Scientist: The target is neurotrimin from Clupeocephala, possibly a single domain of it: MLSPSDDSLSSDSEVLEIPFISRYRAGVYECTAANEIAVDTQTVELTVNYPPSVSDGRDVGVTLGQRGVLQCEADAVPEADFEWYRDDRRIFSDFDGIEIEDAGAFSKLTFFNVSEADYGNYTCVAINKLGSANTSIILYGKFQWLLVSVKSVWSLFTILRLGEVVRIFFP

The starting minibinder is: MEPYTVYENKKLLIIPKLLFFGDGKRYLQINIIVINNDDDGDVDIRTSIYDSDGTLISQTDKKYKLK

Predicted structure:
């Protein structure tokens, strides 16, 4: 019993009634029956199943050639299975570019060497036998600042911005 | 003891009763009753019977349809 002192769950009749059981009611319940001659007690353990809920995805900015990681989290019982999609096509781990790693309530999609083709919108789908839920996560590019400095004072008209500052100068 | 699995948003009843069979021995019956709140009356019932030492001697699961 996650809430053993809940008065709405206790009665003189030893009958427990829960009109709408929730995921927070899982646990161990002590059940007692009595009459004029005897009292017996036994426990019942309840598990409450519910479909997945997925946390809102967080978009990730990654510079070309760097490692990118998208993460998805779901709350579900039984624990959800995860699937990743790009353009309605399911993504699977491969050994030279992409890894999917599931750990309980989380799934990570790792790009070991992000290319321009990898930028885009990915869908994480969490699934259990009761249903599914999904969220959208964008892998987007970071830019470097490129300051174009011509010796003729042109530098301010051409600027490329990255997550880090990089300056490029014309001769 | 085997956990009972219920889906969220169902109505749940747990009803213990003392039973005395013809052998003169005392037993504890626990009924777990699950009713679909959004359904035409599917009802799942688990009946567990324990002897006076607390040993589970019978457990049955049945599904009923109510109107």
């Amino acid at each position: 019993m996650l809430s053993p002192s809940d008065d709405s769950l206790s009665s003189d009749s030893e009958v427990l009634e829960i009109p709408f059981i929730s995921r927070y009611r899982a646990g161990v319940y002590e059940c007692t029956a009595a009459n004029e001659i005897a009292v017996d007690t036994q426990t019942v353990e309840l598990t409450v199943n519910y479909p997945p809920s997925v946390s809102d995805g967080r978009d990730v900015g990654v510079t070309l050639g760097q490692r990118g990681v998208l993460q998805c989290e779901a709350d579900a019982v039984p624990e959800a299975d995860f699937e990743w999609y790009r353009d309605d096509r399911r993504i699977f781990s491969d050994f030279d570019g992409i890894e999917i790693e599931d750990a309980g309530a989380f799934s990570k999609l790792t790009f070991f060497n992000v290319s321009e083709a990898d930028y885009g919108n990915y869908t994480c789908v969490a699934i259990n036998k009761l249903g599914s839920a999904n969220t959208s996560i964008i892998l987007y590019g970071k830019f470097q600042w490129l300051l174009v400095s011509v010796k003729s004072v042109w530098s301010l008209f051409t600027i490329l911005r990255l997550g880090e500052v990089v300056r490029i100068f014309f001769p | 003891m085997e956990p009972y699995t219920v889906y969220e948003n169902k109505k749940l009843l747990i009803i213990p009763k003392l039973l005395f069979f013809g052998d003169g021995k005392r037993y504890l019956q626990i009924n777990i009753i699950v009713i679909n709140n959004d359904d035409d009356g599917d009802v799942d019932i688990r009946t567990s019977i324990y002897d006076s030492d607390g040993t589970l001697i019978s457990q049955t699961d049945k599904k009923y349809k109510l109107k």

Every structure and outcome here is a prediction, with no binding measurements involved.

The first trial makes the binder mutations I14→V and L18→Q. I14 pairs its backbone with target L16, and L18 rests against target A33, A34, N35, A38 and D40. Does the variant show enhanced affinity?

Colleague: No, predicted affinity is greatly diminished, with no reliable binding arrangement. Polar glutamine may suit that alanine-rich patch poorly, though the shorter valine could also contribute. The starting sequence remains the working design.

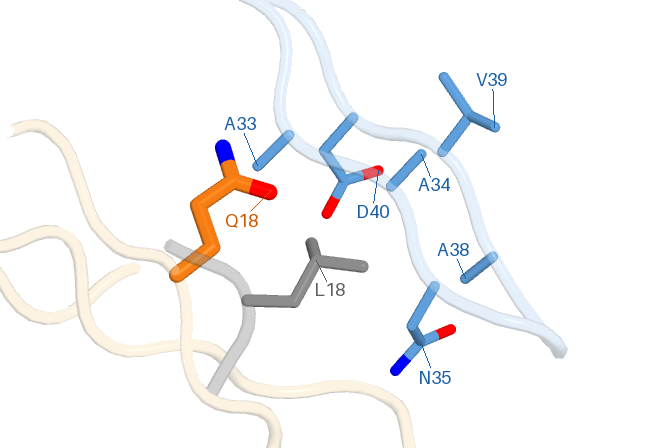
L18→Q overlaid on the earlier pose near target A33, A34, N35, A38 and D40, with the old side chain gray, the new one orange and target residues blue. These views use one predicted model apiece and draw its polar contacts as dashes; the text counts only contacts that most of the models share.

Scientist: Should M1→W, N9→Q, R26→F and I32→V together be avoided? Binder M1 touches target T43 and V44, N9 bonds to target I21 through the backbone, R26 forms a salt bridge with target D40, and I32 meets target V44.

Colleague: Yes, predicted binding drops steeply, and the complex becomes uncertain. Phenylalanine cannot keep the salt bridge, but any of the four mutations could be responsible.

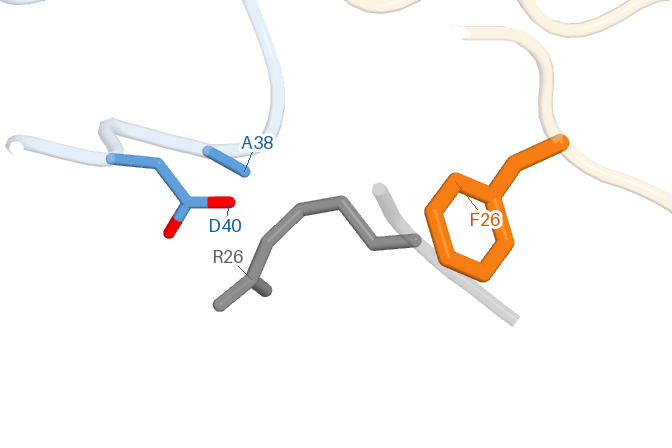
R26→F overlaid on the earlier pose beside target A38 and D40.

Scientist: Binder Y4 pairs its backbone with target E45 and T47 and touches L46. Do Y4→V and N9→F bring about stronger binding?

Colleague: No, modelled binding weakens sharply, leaving no trustworthy placement. Both residues hydrogen-bond through backbone atoms that survive the substitutions, so the contacts offer little explanation.

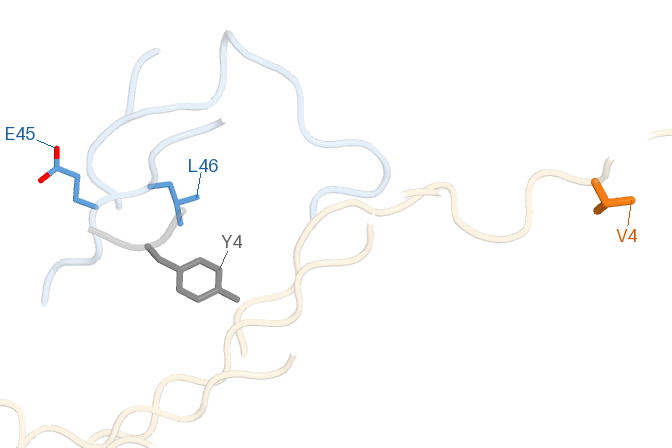
Y4→V overlaid on the earlier pose near target E45 and L46.

Scientist: Binder E2 has no consistent target contact, and Y50 lies against target Q42. Do E2→I and Y50→F give better affinity?

Colleague: Yes, better predicted affinity, and this becomes the working design. I2 forms backbone hydrogen bonds with target T43 and E45 and touches V44, while F50 keeps the Q42 contact. Binder M1 gains a backbone bond to target Q42, and a few other contacts shift. Isoleucine favors β-strands and may extend the pairing, although its effect cannot be separated from that of F50.

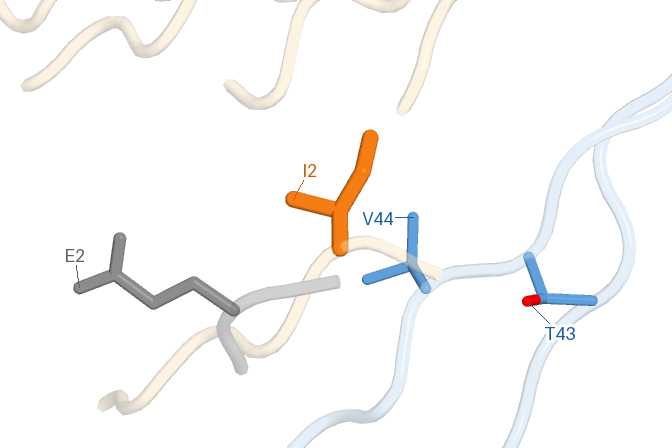
E2→I beside target T43 and V44, with the old binder overlaid on the new pose.

Scientist: Would ordering P3→E with G22→K give me a better binder? Binder P3 now only grazes target E45, and G22 makes no lasting contact.

Colleague: No, a much worse one is predicted, with no dependable pose. The contacts do not reveal why.

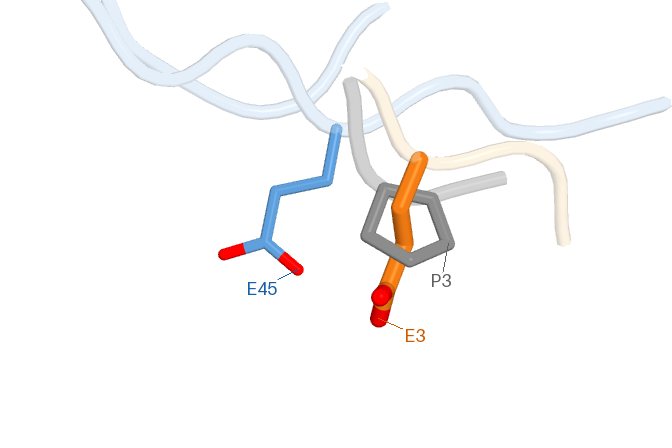
P3→E beside target E45.

Scientist: Assume Y7→D and K62→Y are introduced. Binder Y7 leans on target N49 and L130, while K62 has no regular partner on the target. Is binding predicted to drop?

Colleague: Yes, heavily, and the binder's position is unresolved. Aspartate is short and charged, so it probably cannot replace an aromatic ring against leucine.

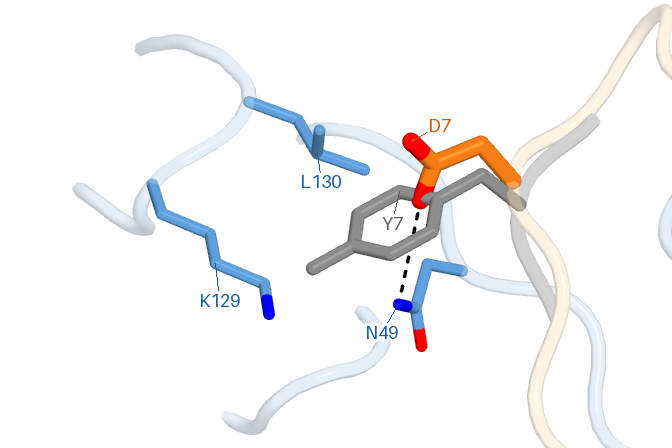
Y7→D near target N49, K129 and L130.

Scientist: Is affinity enhanced by I2→L, L13→Y, R26→F and I32→S? Binder I2 pairs with the target strand, L13 touches target E17, R26 bridges to target D40, and I32 contacts target V44.

Colleague: No, computed affinity is severely diminished, without a credible complex. R26→F and a smaller residue at 32 have now appeared together in two losses, which makes both suspects. The working design keeps I2.

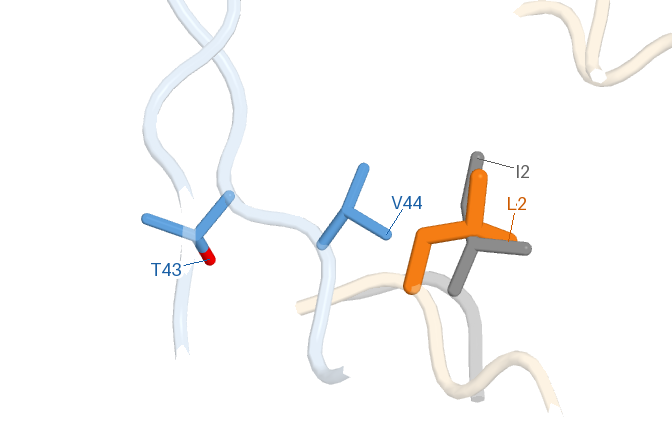
I2→L beside target T43 and V44.

Scientist: Should I avoid combining Y4→P, T5→E, I15→L and L18→S? Binder Y4 pairs with target E45 and T47, T5 touches target T47, I15 touches target V15, and L18 covers the patch around target A33.

Colleague: Yes, predicted binding falls a long way. P4 has no stable target contact, S18 merely brushes its patch, and binder M1 loses its contacts. L15 still meets target V15, and E5 gains a hydrogen bond to target N49 and a salt bridge with K129. Proline lacks the backbone NH used in strand pairing and serine covers little surface, which probably outweighs those gains.

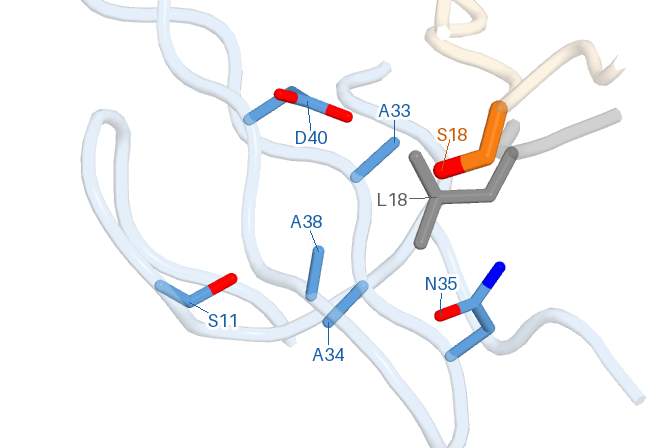
L18→S near target S11, A33, A34, N35, A38 and D40.

Scientist: Binder K10 bonds to the backbone of target I21. L12 pairs with target I18 and nestles among I18, I21 and L46. Do K10→R and L12→Y strengthen binding?

Colleague: No, binding is expected to weaken greatly, and no clear pose emerges. Arginine preserves the charge, so I suspect the larger, more polar tyrosine fits that hydrophobic cluster badly.

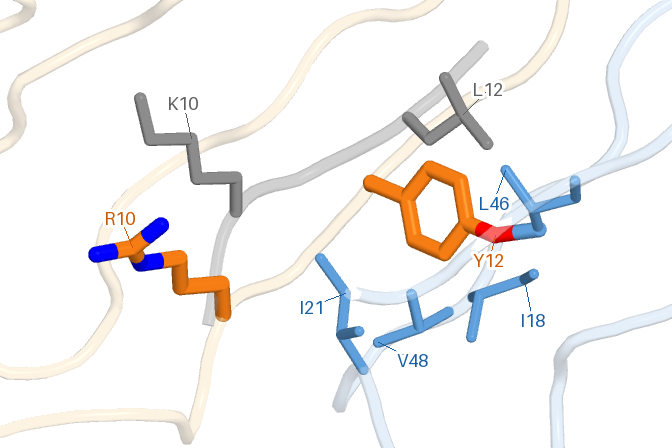
L12→Y and K10→R with target I18, I21, L46 and V48.

Scientist: Do T5→Q and N37→W improve affinity? Binder T5 sits against target T47, and N37 against target F20.

Colleague: No, predicted affinity is far poorer, and the docking is uncertain. Glutamine favors strands less than threonine does, and tryptophan may crowd the loop, but neither explanation is established.

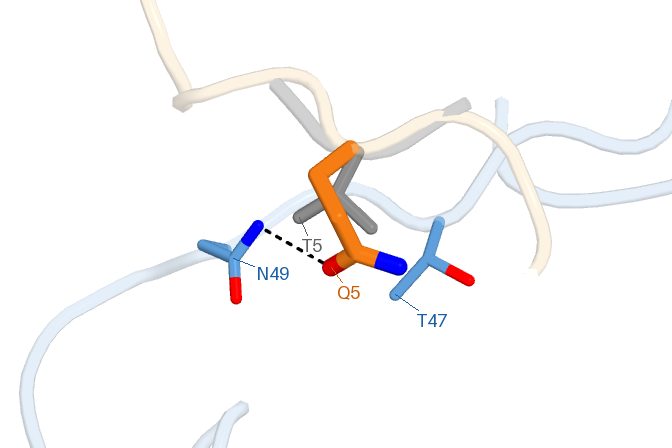
T5→Q near target T47 and N49.

Scientist: Would K17→I with L18→G be a better binder to order? Binder K17 skims target S11, S13 and A33, next to the patch that L18 covers.

Colleague: No, it is predicted to be far worse, with no convincing placement. Glycine removes the side chain and makes the strand more flexible. Like the glutamine and serine variants, this suggests that position 18 needs nonpolar surface.

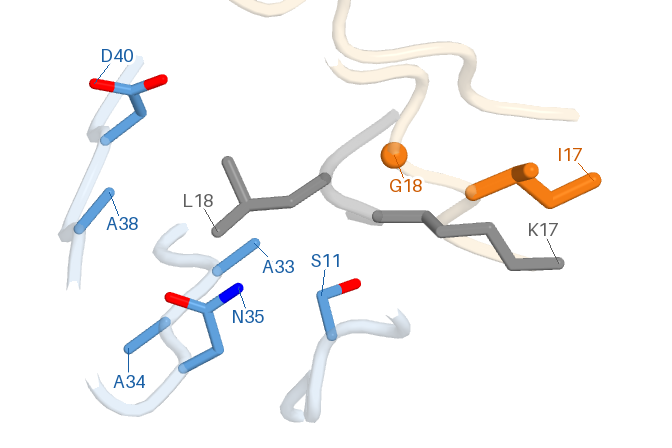
L18→G and K17→I overlaid on the earlier pose near target S11, A33, A34, N35, A38 and D40.

Scientist: Suppose L13→S and N37→T go in, where the binder touches target E17 and F20 respectively. Is binding predicted to drop?

Colleague: Yes, steeply, and the complex is poorly defined. Serine offers less surface against E17, and threonine may reshape the loop. Either could matter.

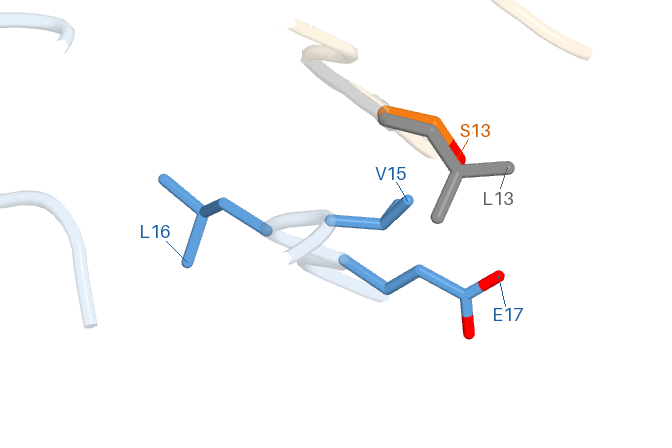
L13→S near target V15, L16 and E17.

Scientist: Does a variant with P3→E, L13→I, G22→K and I49→V show enhanced affinity? Binder P3 grazes target E45, L13 touches target E17, and G22 and I49 have no persistent target contacts.

Colleague: Yes, predicted affinity is enhanced, and all four enter the working design. I13 keeps the E17 contact, K22 and V49 still have no steady partners, and E3 sits near the like charge of target E45. Binder L12 loses contact with target I21, and I14 with target V44. These contacts do not explain the gain. P3→E and G22→K fared badly as a pair, so L13→I, I49→V or both appear to make the difference, perhaps because β-branched residues steady the binder's strands.

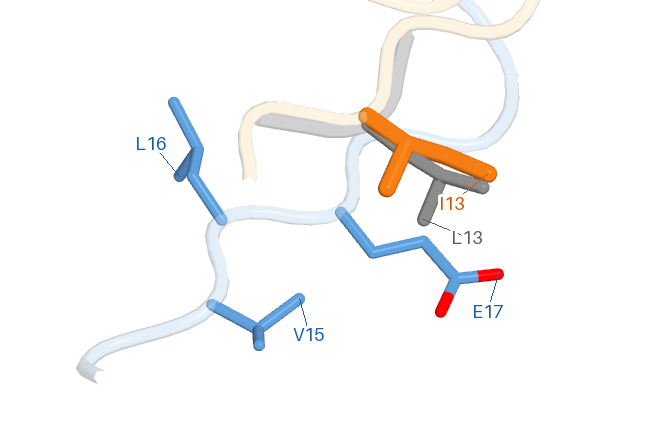
L13→I near target V15, L16 and E17.

Scientist: Should Y7→D with L66→I be avoided? Binder Y7 still lies on target N49 and L130, and L66 has no steady target contact.

Colleague: Yes, modelled binding drops sharply, with no secure pose. The mutation at 66 is conservative, so suspicion falls on losing the tyrosine ring.

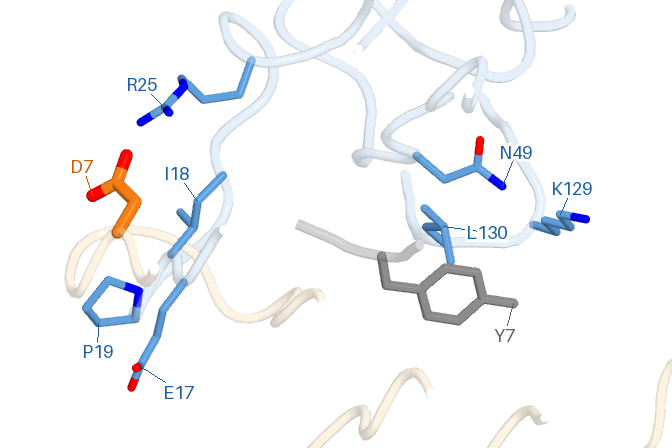
Y7→D overlaid on the earlier pose, with target residues including N49, K129 and L130.

Scientist: Does Y7→D bring stronger binding alongside Q29→E, at another binder position without a regular target contact?

Colleague: No, predicted binding is far weaker, and the placement is again unreliable. Y7→D has now lost with three different companions, none at a steady contact position. That makes it the likely cause, though it never appears alone.

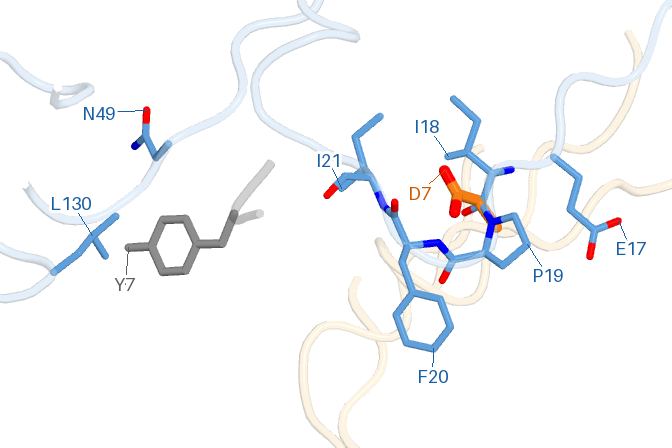
Y7→D overlaid on the earlier pose, with target residues including I21, N49 and L130.

Scientist: Do K10→S, K11→S, P16→A and L19→S give better affinity? Binder K10 pairs with target I21, K11 forms a salt bridge with target E17, and P16 fits against target S13, E14, C31 and T32. L19 makes no consistent contact.

Colleague: No, computed affinity is much poorer, and no pose stands out as credible. Losing the salt bridge and the proline ring could both hurt, and three serines may destabilize the strand.

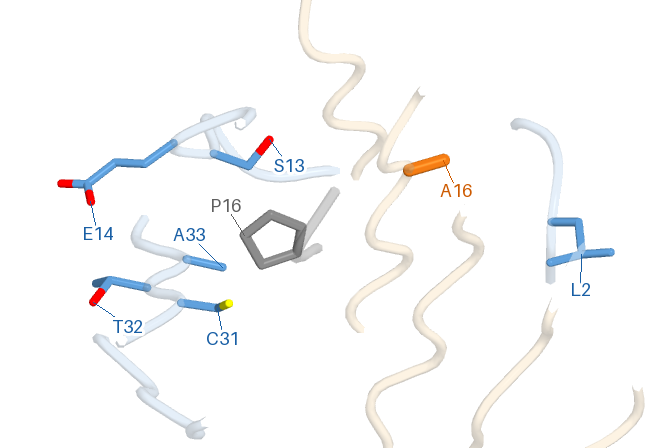
P16→A overlaid on the earlier pose near target S13, E14, C31, T32 and A33.

Scientist: Would ordering M1→N, E8→K, F20→W and L28→A get me a better binder? Binder M1 contacts target Q42 and T43, and E8 forms a salt bridge with target R23 and a backbone bond with N49. F20 touches target N35 and I37, and L28 spans target D40 to Q42.

Colleague: No, the prediction is a much worse binder with an unresolved position. Lysine would put a positive charge beside R23, and alanine gives up much of leucine's surface, but the blame cannot be divided.

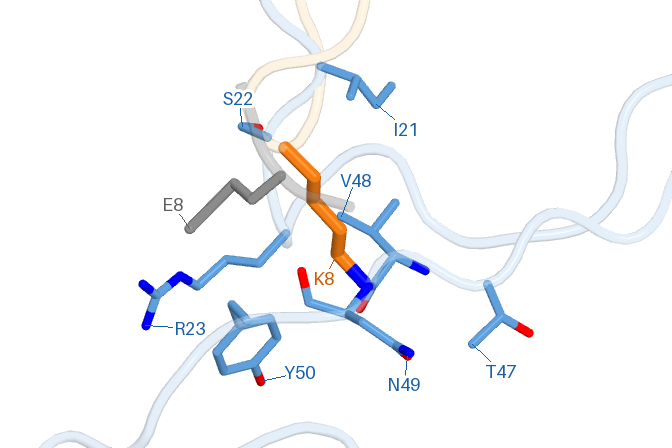
E8→K overlaid on the earlier pose near target S22, R23, V48, N49 and Y50.

Scientist: Assume L12→F, L18→W, Q29→Y and F50→N are introduced. Binder L12 touches target I18 and L46, L18 covers the alanine-rich patch, F50 meets target Q42, and Q29 has no steady contact. Is binding predicted to drop?

Colleague: Yes, greatly, with no well-supported complex. The rings may be too bulky at 12 and 18, and asparagine removes the aromatic surface at 50.

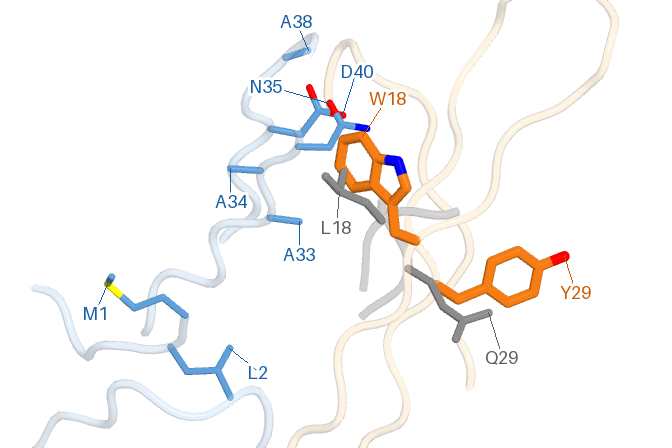
L18→W and Q29→Y with target M1, L2, A33, A34, N35, A38 and D40.

Scientist: Which design is best overall?

Colleague: The working design carrying E2→I, P3→E, L13→I, G22→K, I49→V and Y50→F. It is predicted to bind far better than the start, and its interface is modelled with confidence: MIEYTVYENKKLIIIPKLLFFKDGKRYLQINIIVINNDDDGDVDIRTSVFDSDGTLISQTDKKYKLK

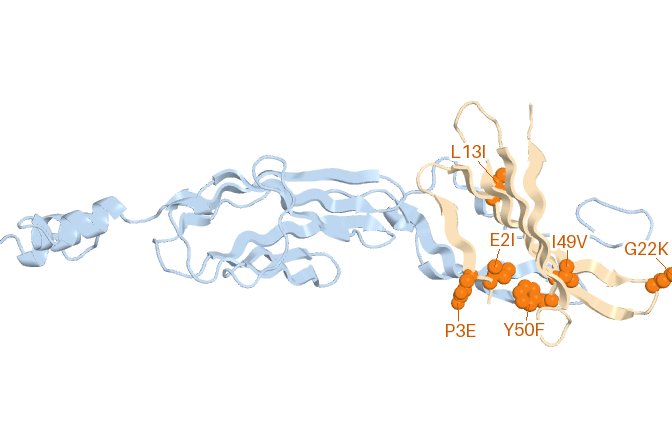
The final complex, with the target pale blue, the binder pale orange and side chains that differ from the start as orange spheres.

Scientist: What does this target want from a binder?

Colleague: The predictions favor backbone pairing along two target stretches: binder positions 2 to 8 with target T43 to N49, and binder 9 to 14 with target L16 to I21. Isoleucine is favored at binder 2 and 13, with tyrosine at 7 against target L130 and phenylalanine at 50 against target Q42. Medium-sized nonpolar side chains suit 12 and 18, where leucines meet target I18 and L46 and the patch around A33. Binder E8, K11 and R26 supply opposite charges to target R23, E17 and D40.

The predictions disfavor aspartate at binder 7, proline at 4, aromatics at 12, tiny, polar or very bulky residues at 18, and removing those salt bridges. Every mutation comes with others, so these preferences remain inferences, and the results with P3→E and G22→K show how much an outcome can depend on the rest of the sequence.